Variants of a minibinder against a Bacilli methylated-DNA--protein-cysteine methyltransferase

The starting design was a 64-residue, four-helix minibinder set against helices and loops of methylated-DNA--protein-cysteine methyltransferase, a DNA repair protein from Bacilli. All structures and outcomes described here were computed predictions, and none was tested experimentally.

Target sequence: MEYKSYYDSPVGRLELLSDGVSLTAVLFENQQGDGTREENTSLAIFREATQWLDAYFKGDNPEITIPLKPTGSHFQQCVWNELRQVPYGTLTTYGAIAKKVGKVLDKPKMSAQAVGGAVGSNPLSIIVPCHRVVGKTGSLTGFGGTINNKIKLLELENIDMSKLYIPKHSTKP

Starting binder sequence: QREEELKELIEEYPQGSPFMQKLNKLIKAGDPRWREYAAKFPDYADYMDDDEIAAIKELIRMNQ

Predicted structure:
Amino acid sequence: MEYKSYYDSPVGRLELLSDGVSLTAVLFENQQGDGTREENTSLAIFREATQWLDAYFKGDNPEITIPLKPTGSHFQQCVWNELRQVPYGTLTTYGAIAKKVGKVLDKPKMSAQAVGGAVGSNPLSIIVPCHRVVGKTGSLTGFGGTINNKIKLLELENIDMSKLYIPKHSTKP
Amino acid sequence: QREEELKELIEEYPQGSPFMQKLNKLIKAGDPRWREYAAKFPDYADYMDDDEIAAIKELIRMNQ
């Protein structure tokens, strides 16, 4: 059984999903599906997620103590685990994540584009910080939400936006 | 010889390079759309490191 709740935020109305115990998704408006899941705002996991999001959007760097259970392939799980290590208020690149994932998987040649696909498929937006990953030259591409929401999140974290740019053609990895 | 060089280039990436894989698939199928797809390469380079970019440029060069 999968449950849902909603959180109103500066980056739009987020949809939170859970299996009843762990948080399984945090979705931007453009990622939300139909309304087939059961809404249950009273679950403890949604209260915990709401408390975390409240602190985050106040400009804090809250510790993640929420049980997370994203669904995905082993490769995707490895990528998302490396994303979790990217510190608040810092940036990384698809190539840098690919290097770390390659090391974990003992694969010396890891495609940064393949990693980008997994980064863009992150089901736990914000909490698993895919917004902190940019192109090698500072391109704001590859975010599963919208570029505007990515900018808002990075600005909230006081990231120097002067070297980042909106690509002329936004593509998916 | 040349086909073997392309095979080695593609196989260096255990998860595959998505752009390189799709480009090679079109080329091997004899699909003329591979040239149109290759022209989109600059739009995907933002997700790549230097080694991956170089490999894709070589694949394009080998097939004109």

Binder helix 1 lay along the target loop spanning Lys107 to Ser111, and helix 2 met target Gln113 and Ala114. Helix 3 reached target Tyr94, Thr141 and Thr171, while helix 4 faced target Ser111 and Lys136. Each variant carried binder mutations made on the running best, initially the starting design, and was compared with it.

The first variant was S17V/P18Q/E52A. Ser17 had grazed the target, Pro18 had rested on target Gln113 and Ala114, and Glu52 had hydrogen-bonded to target Ser111 and the backbone of Ala112 and Gln113. It came out far behind in the prediction, with no reliable placement. Alanine cannot make those side-chain bonds, a plausible cause, although losing the rigid proline may also have mattered.

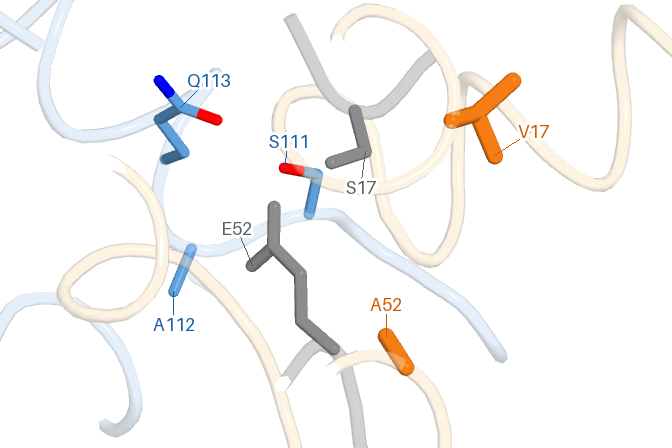
E52A and S17V overlaid on the earlier pose beside target Ser111, Ala112 and Gln113, with old side chains gray, new ones orange and target residues blue. In every panel, a dashed line is a polar contact in that particular model; only those that persist from model to model count as bonds in the text.

In Y47A/D51Y, Tyr47 of helix 3 had nestled against target residues including Tyr94 and Gln113, hydrogen-bonding to Thr141 and the backbone of Gly142 and Thr171. Asp51 had only brushed target Lys109. The prediction put this variant far behind and left its position uncertain. Removing the large ring and its hydroxyl was the likelier cause.

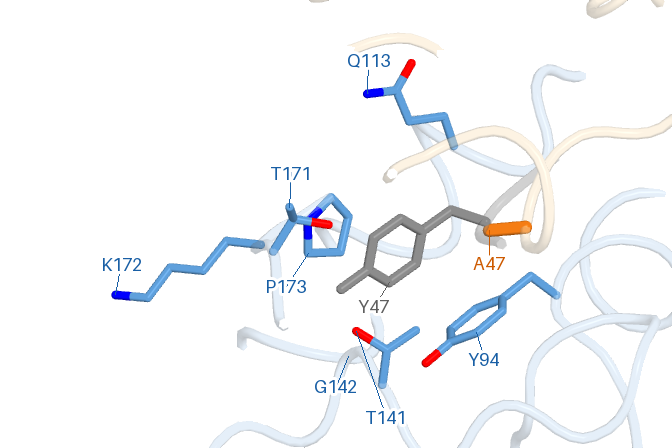
Y47A overlaid on the earlier pose near target Tyr94, Gln113, Thr141 and Thr171.

D43H/D46S/Y47A combined the same tyrosine replacement with changes to Asp43, which had touched target His169 and Thr171, and Asp46, which had hydrogen-bonded to target Ser139. This too finished far behind, without a dependable pose. Helix 3 had probably lost much of its packing and polar anchoring.

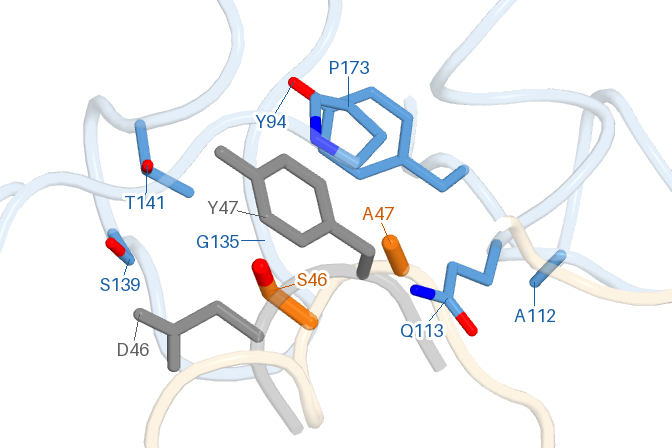
Y47A and D46S overlaid on the earlier pose near target Tyr94, Ser139 and Thr141.

D43Y/Y47K placed a ring beside target His169 and a lysine where Tyr47 had met target Tyr94 and Thr141. The pair fell far behind in the prediction, and no clear binding mode emerged. A flexible, charged chain seemed no better than alanine at replacing a flat aromatic one.

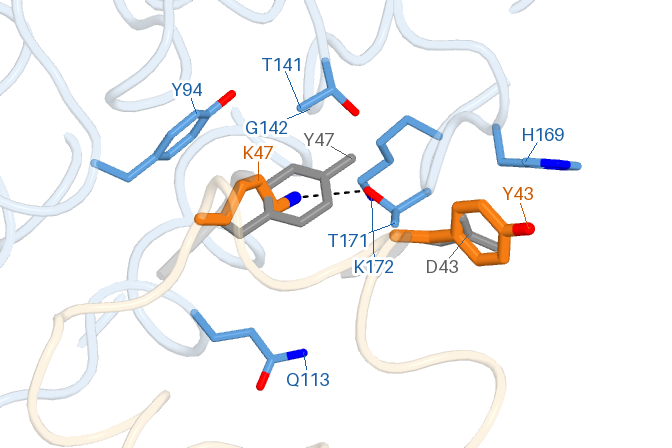
Y47K and D43Y with target Tyr94, Thr141, His169 and Thr171.

Y13Q/P14E/F19N altered helices 1 and 2. Tyr13 had lain against target Lys109, Met110 and Ser111, Pro14 had touched target Lys107, and Phe19 had made a backbone hydrogen bond to target Gln113. The variant came out far behind and could not be placed reliably. The polar replacements may have weakened both packing on the loop and the binder's own fold.

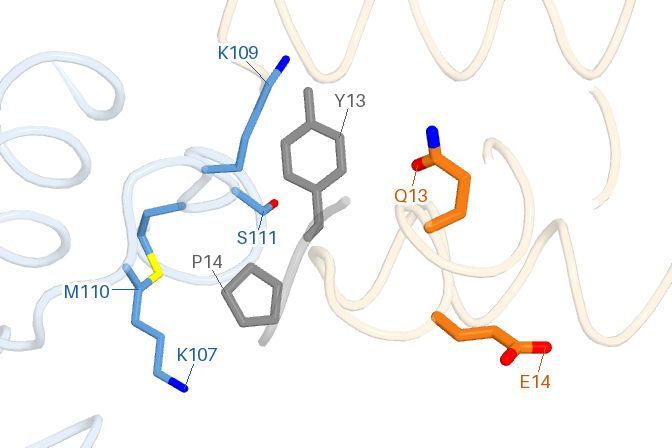
Y13Q and P14E overlaid on the earlier pose beside target Lys107, Lys109, Met110 and Ser111.

Next came I10V/G16T/D43Y. Ile10 had made no lasting target contact, Gly16 had skimmed target Ser111 and Ala114, and Asp43 had leaned on target His169 and Thr171. This variant came out far ahead in the prediction and became the running best. Thr16 packed against target Lys107, Met110 and Ser111 and hydrogen-bonded to the backbone of Lys109 and Ser111, while Tyr43 kept the aspartate's packing partners. Binder Leu9 also gained contact with target Lys109. Threonine plausibly filled a gap left by glycine, though its contribution was not isolated.

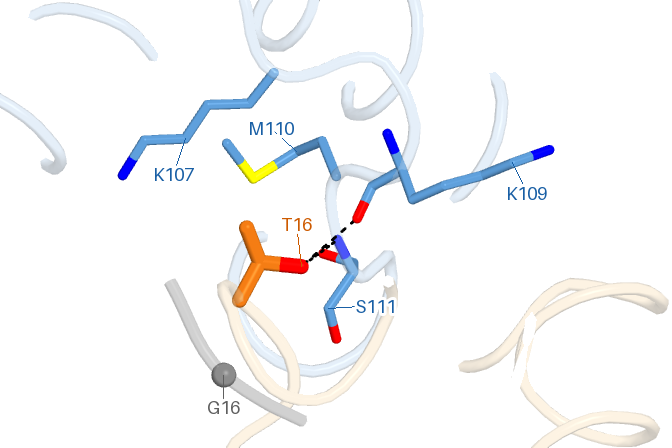
G16T with target Lys107, Lys109, Met110 and Ser111.

Q1S/P14L changed the N-terminal residue and a helix 1 proline, neither in steady contact with the target in the running best. The prediction placed it ahead, and both mutations were carried forward. Neither new residue engaged the target, so contacts did not explain the gain; leucine may simply have suited the helix better.

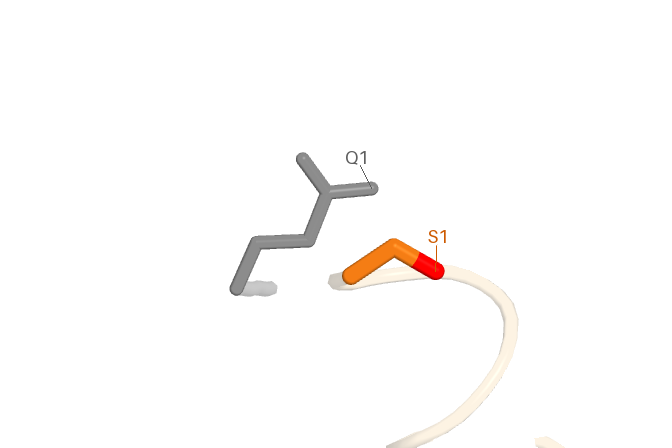
Q1S, with no target residue near enough to draw.

P18I/Y44E/E52M replaced Pro18, beside target Gln113 and Ala114, Tyr44, against target Thr171 and Pro173, and Glu52, bonded to target residues 111 to 113. It landed far behind, with no trustworthy pose. Glutamate probably capped the exposed backbone amides at the start of the target helix, which methionine would do poorly, but the other mutations could have shared the blame.

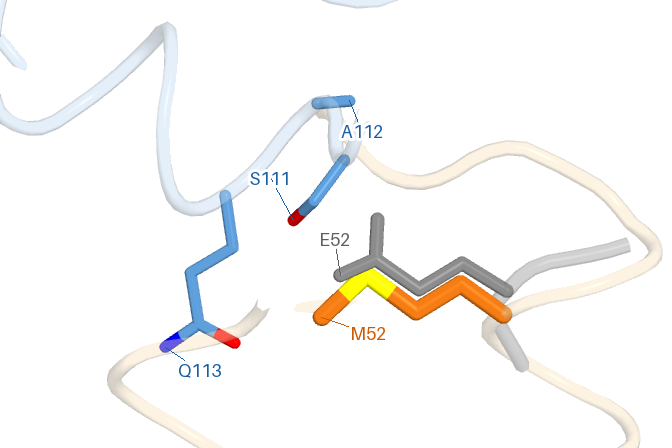
E52M with target Ser111, Ala112 and Gln113.

Y37E/L59F involved positions in helices 3 and 4 that lacked persistent target contacts. It came out about level in the prediction and was not kept. The replacements also stayed clear of the target, which probably explained the indifference.

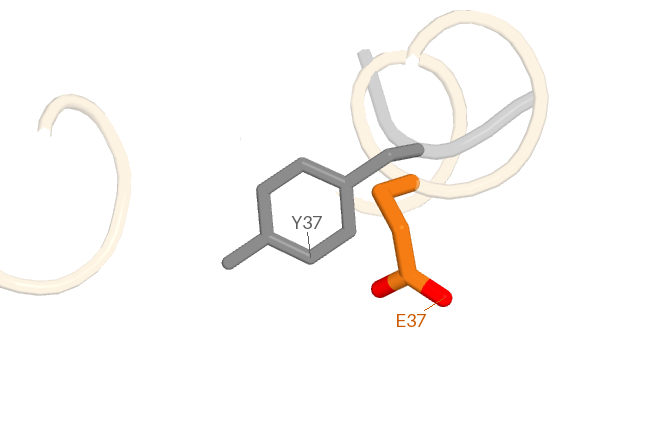
Y37E, with no target residue in drawing range.

L9A/Y13L shortened two helix 1 side chains that had rested on target Lys109, with Tyr13 also touching target Ser111. The result was roughly a tie, leaving the running best unchanged. Ala9 scarcely reached the lysine, but Leu13 retained both partners, suggesting that this packing did not require an aromatic ring.

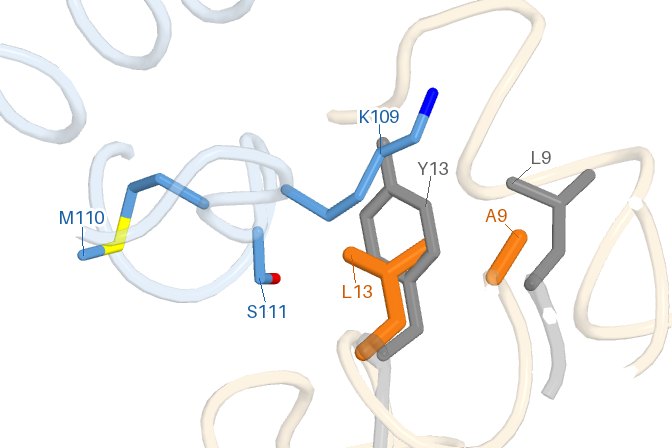
Y13L and L9A with target Lys109, Met110 and Ser111.

D49S/D50T removed two negative charges: loop residue Asp49 had grazed target Ala112, and Asp50 of helix 4 had formed a salt bridge with target Lys136. The variant came out behind in the prediction. Ser49 made only glancing contacts, and Thr50 hydrogen-bonded to the lysine, probably an incomplete substitute for the charge pair.

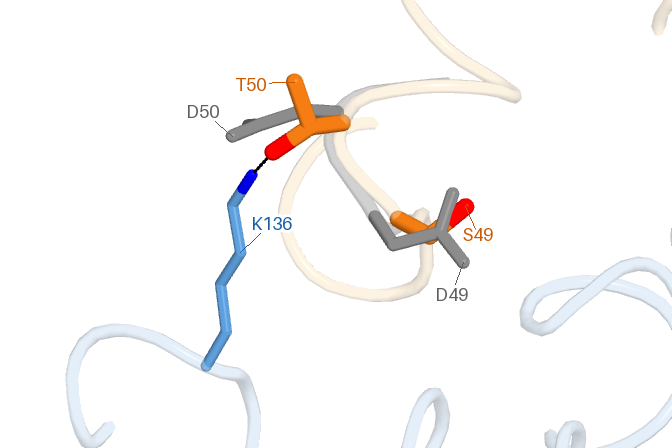
D49S and D50T with target Lys136.

In E12Q/K40L, Glu12 had lain against target Lys109, whereas Lys40 of helix 3 had no regular target partner. The prediction left it about even with the running best, and it was set aside. Gln12 preserved the contact, so the charge there appeared dispensable.

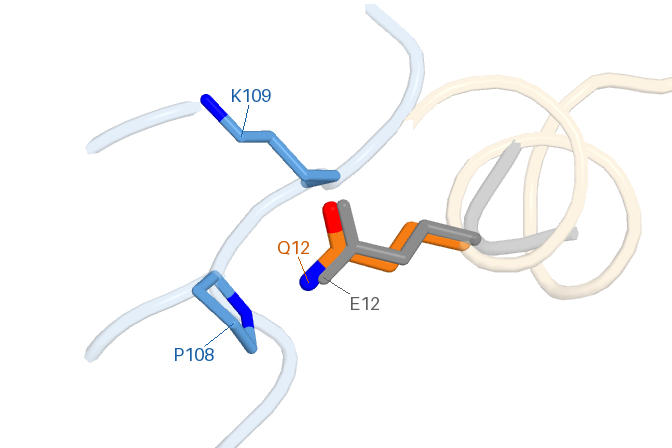
E12Q with target Pro108 and Lys109.

Y37E/I56V paired the earlier helix 3 mutation with a smaller side chain in helix 4; neither original residue had steadily touched the target. It came out ahead and became the running best. Both sites remained outside the interface, but binder Tyr44 gained contact with target Gln113 and Tyr47 with target Gly116, while Tyr43 left target Thr171. Since Y37E had made little difference alongside L59F, Val56 may have helped the helices settle, although it was never tested alone.

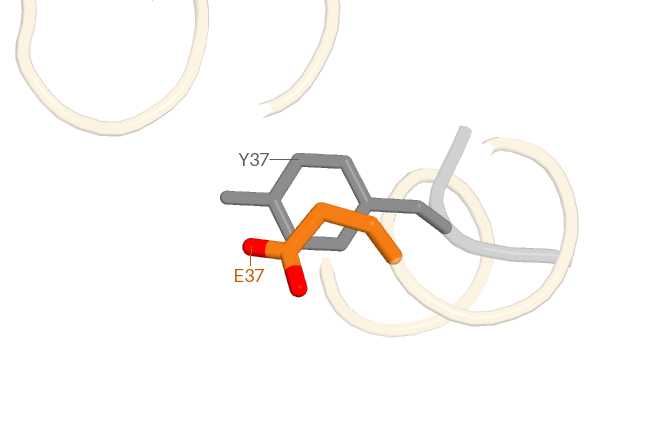
Y37E, without any target residue close enough to show.

Y13F/D49N/D50P changed Tyr13, against target Lys109 and Ser111, Asp49, loosely near target Ala112, and Asp50, paired with target Lys136. This combination fell behind in the prediction. Phe13 kept the tyrosine's contacts, whereas Pro50 merely rested against Lys136. The lost salt bridge was again a likely cause, though Asp49 had also been replaced both times.

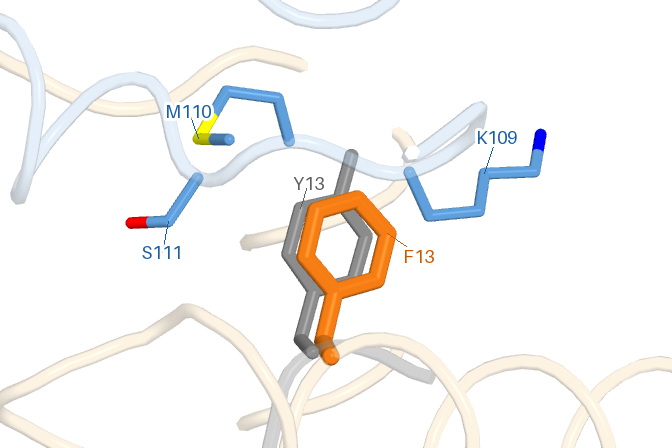
Y13F with target Lys109, Met110 and Ser111.

L9Q/E52S replaced Leu9, which had touched target Lys109, and Glu52, which had bonded to target Ser111 and the adjoining backbone. It came out far behind, its placement unresolved. Because position 9 had tolerated alanine, suspicion fell on Ser52, uncharged and probably too short to reach the target helix.

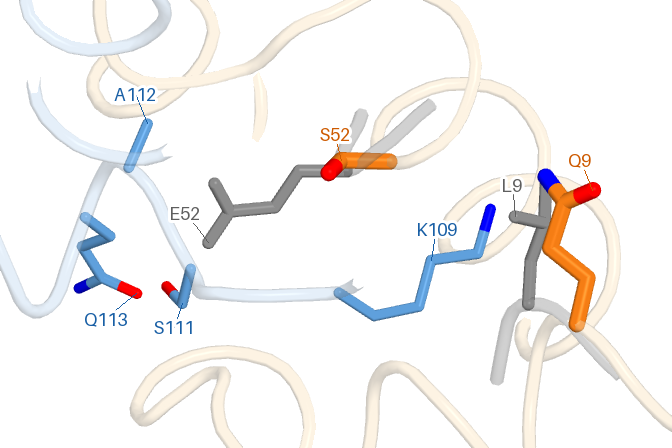
E52S and L9Q with target Lys109, Ser111, Ala112 and Gln113.

Y13F/E52S removed the hydroxyl from the ring beside target Lys109 and again shortened the glutamate bonded to target residues 111 to 113. The prediction put it far behind, with no credible pose. Phe13 had previously preserved its packing, which pointed once more to the loss of Glu52.

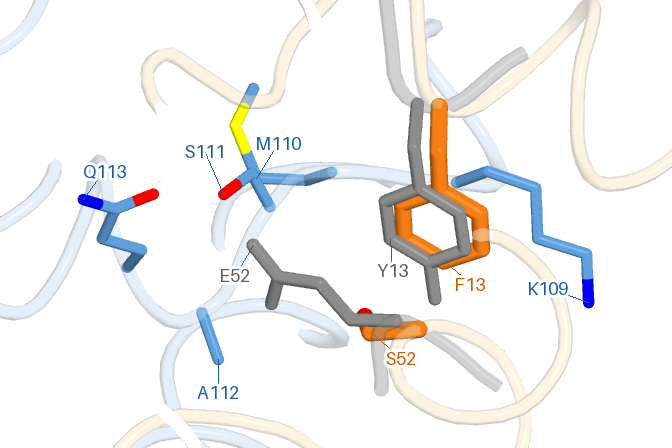
Y13F and E52S with target Lys109 through Gln113.

The best design overall was the Y37E/I56V variant, which carried Q1S/I10V/P14L/G16T/Y37E/D43Y/I56V in total. It came out far ahead of the start in the prediction, with a confidently modelled interface.

Final binder sequence: SREEELKELVEEYLQTSPFMQKLNKLIKAGDPRWREEAAKFPYYADYMDDDEIAAVKELIRMNQ

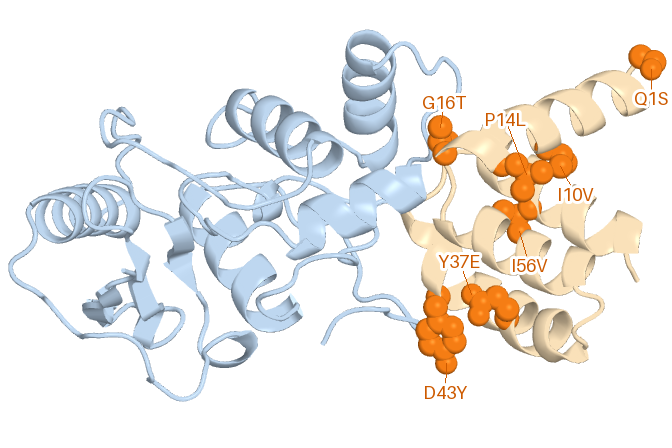
The whole final complex, with the target pale blue, the binder pale orange and side chains differing from the start as orange spheres.

The predictions favored a binder with tyrosine at 47, supplying a ring and hydroxyl among target Tyr94, Gln113, Thr141 and Thr171, and glutamate at 52, offering a carboxylate to target Ser111 and the following backbone. Every variant replacing either fell far behind, though always with other mutations present. They also appeared to favor a small hydrogen-bonding threonine at 16 against the target's Lys107 to Ser111 loop, and an acidic residue at 50 opposite target Lys136. Binder Pro18, Phe19, Tyr44 and Asp46 supplied further contacts whose separate importance remained uncertain, while positions 9, 12 and 13 tolerated alanine, glutamine and leucine, respectively. The changes to avoid, by these predictions, were small or positively charged residues at 47, short or uncharged ones at 52, neutralizing 49 and 50 together, and making 13, 14 and 19 polar at once.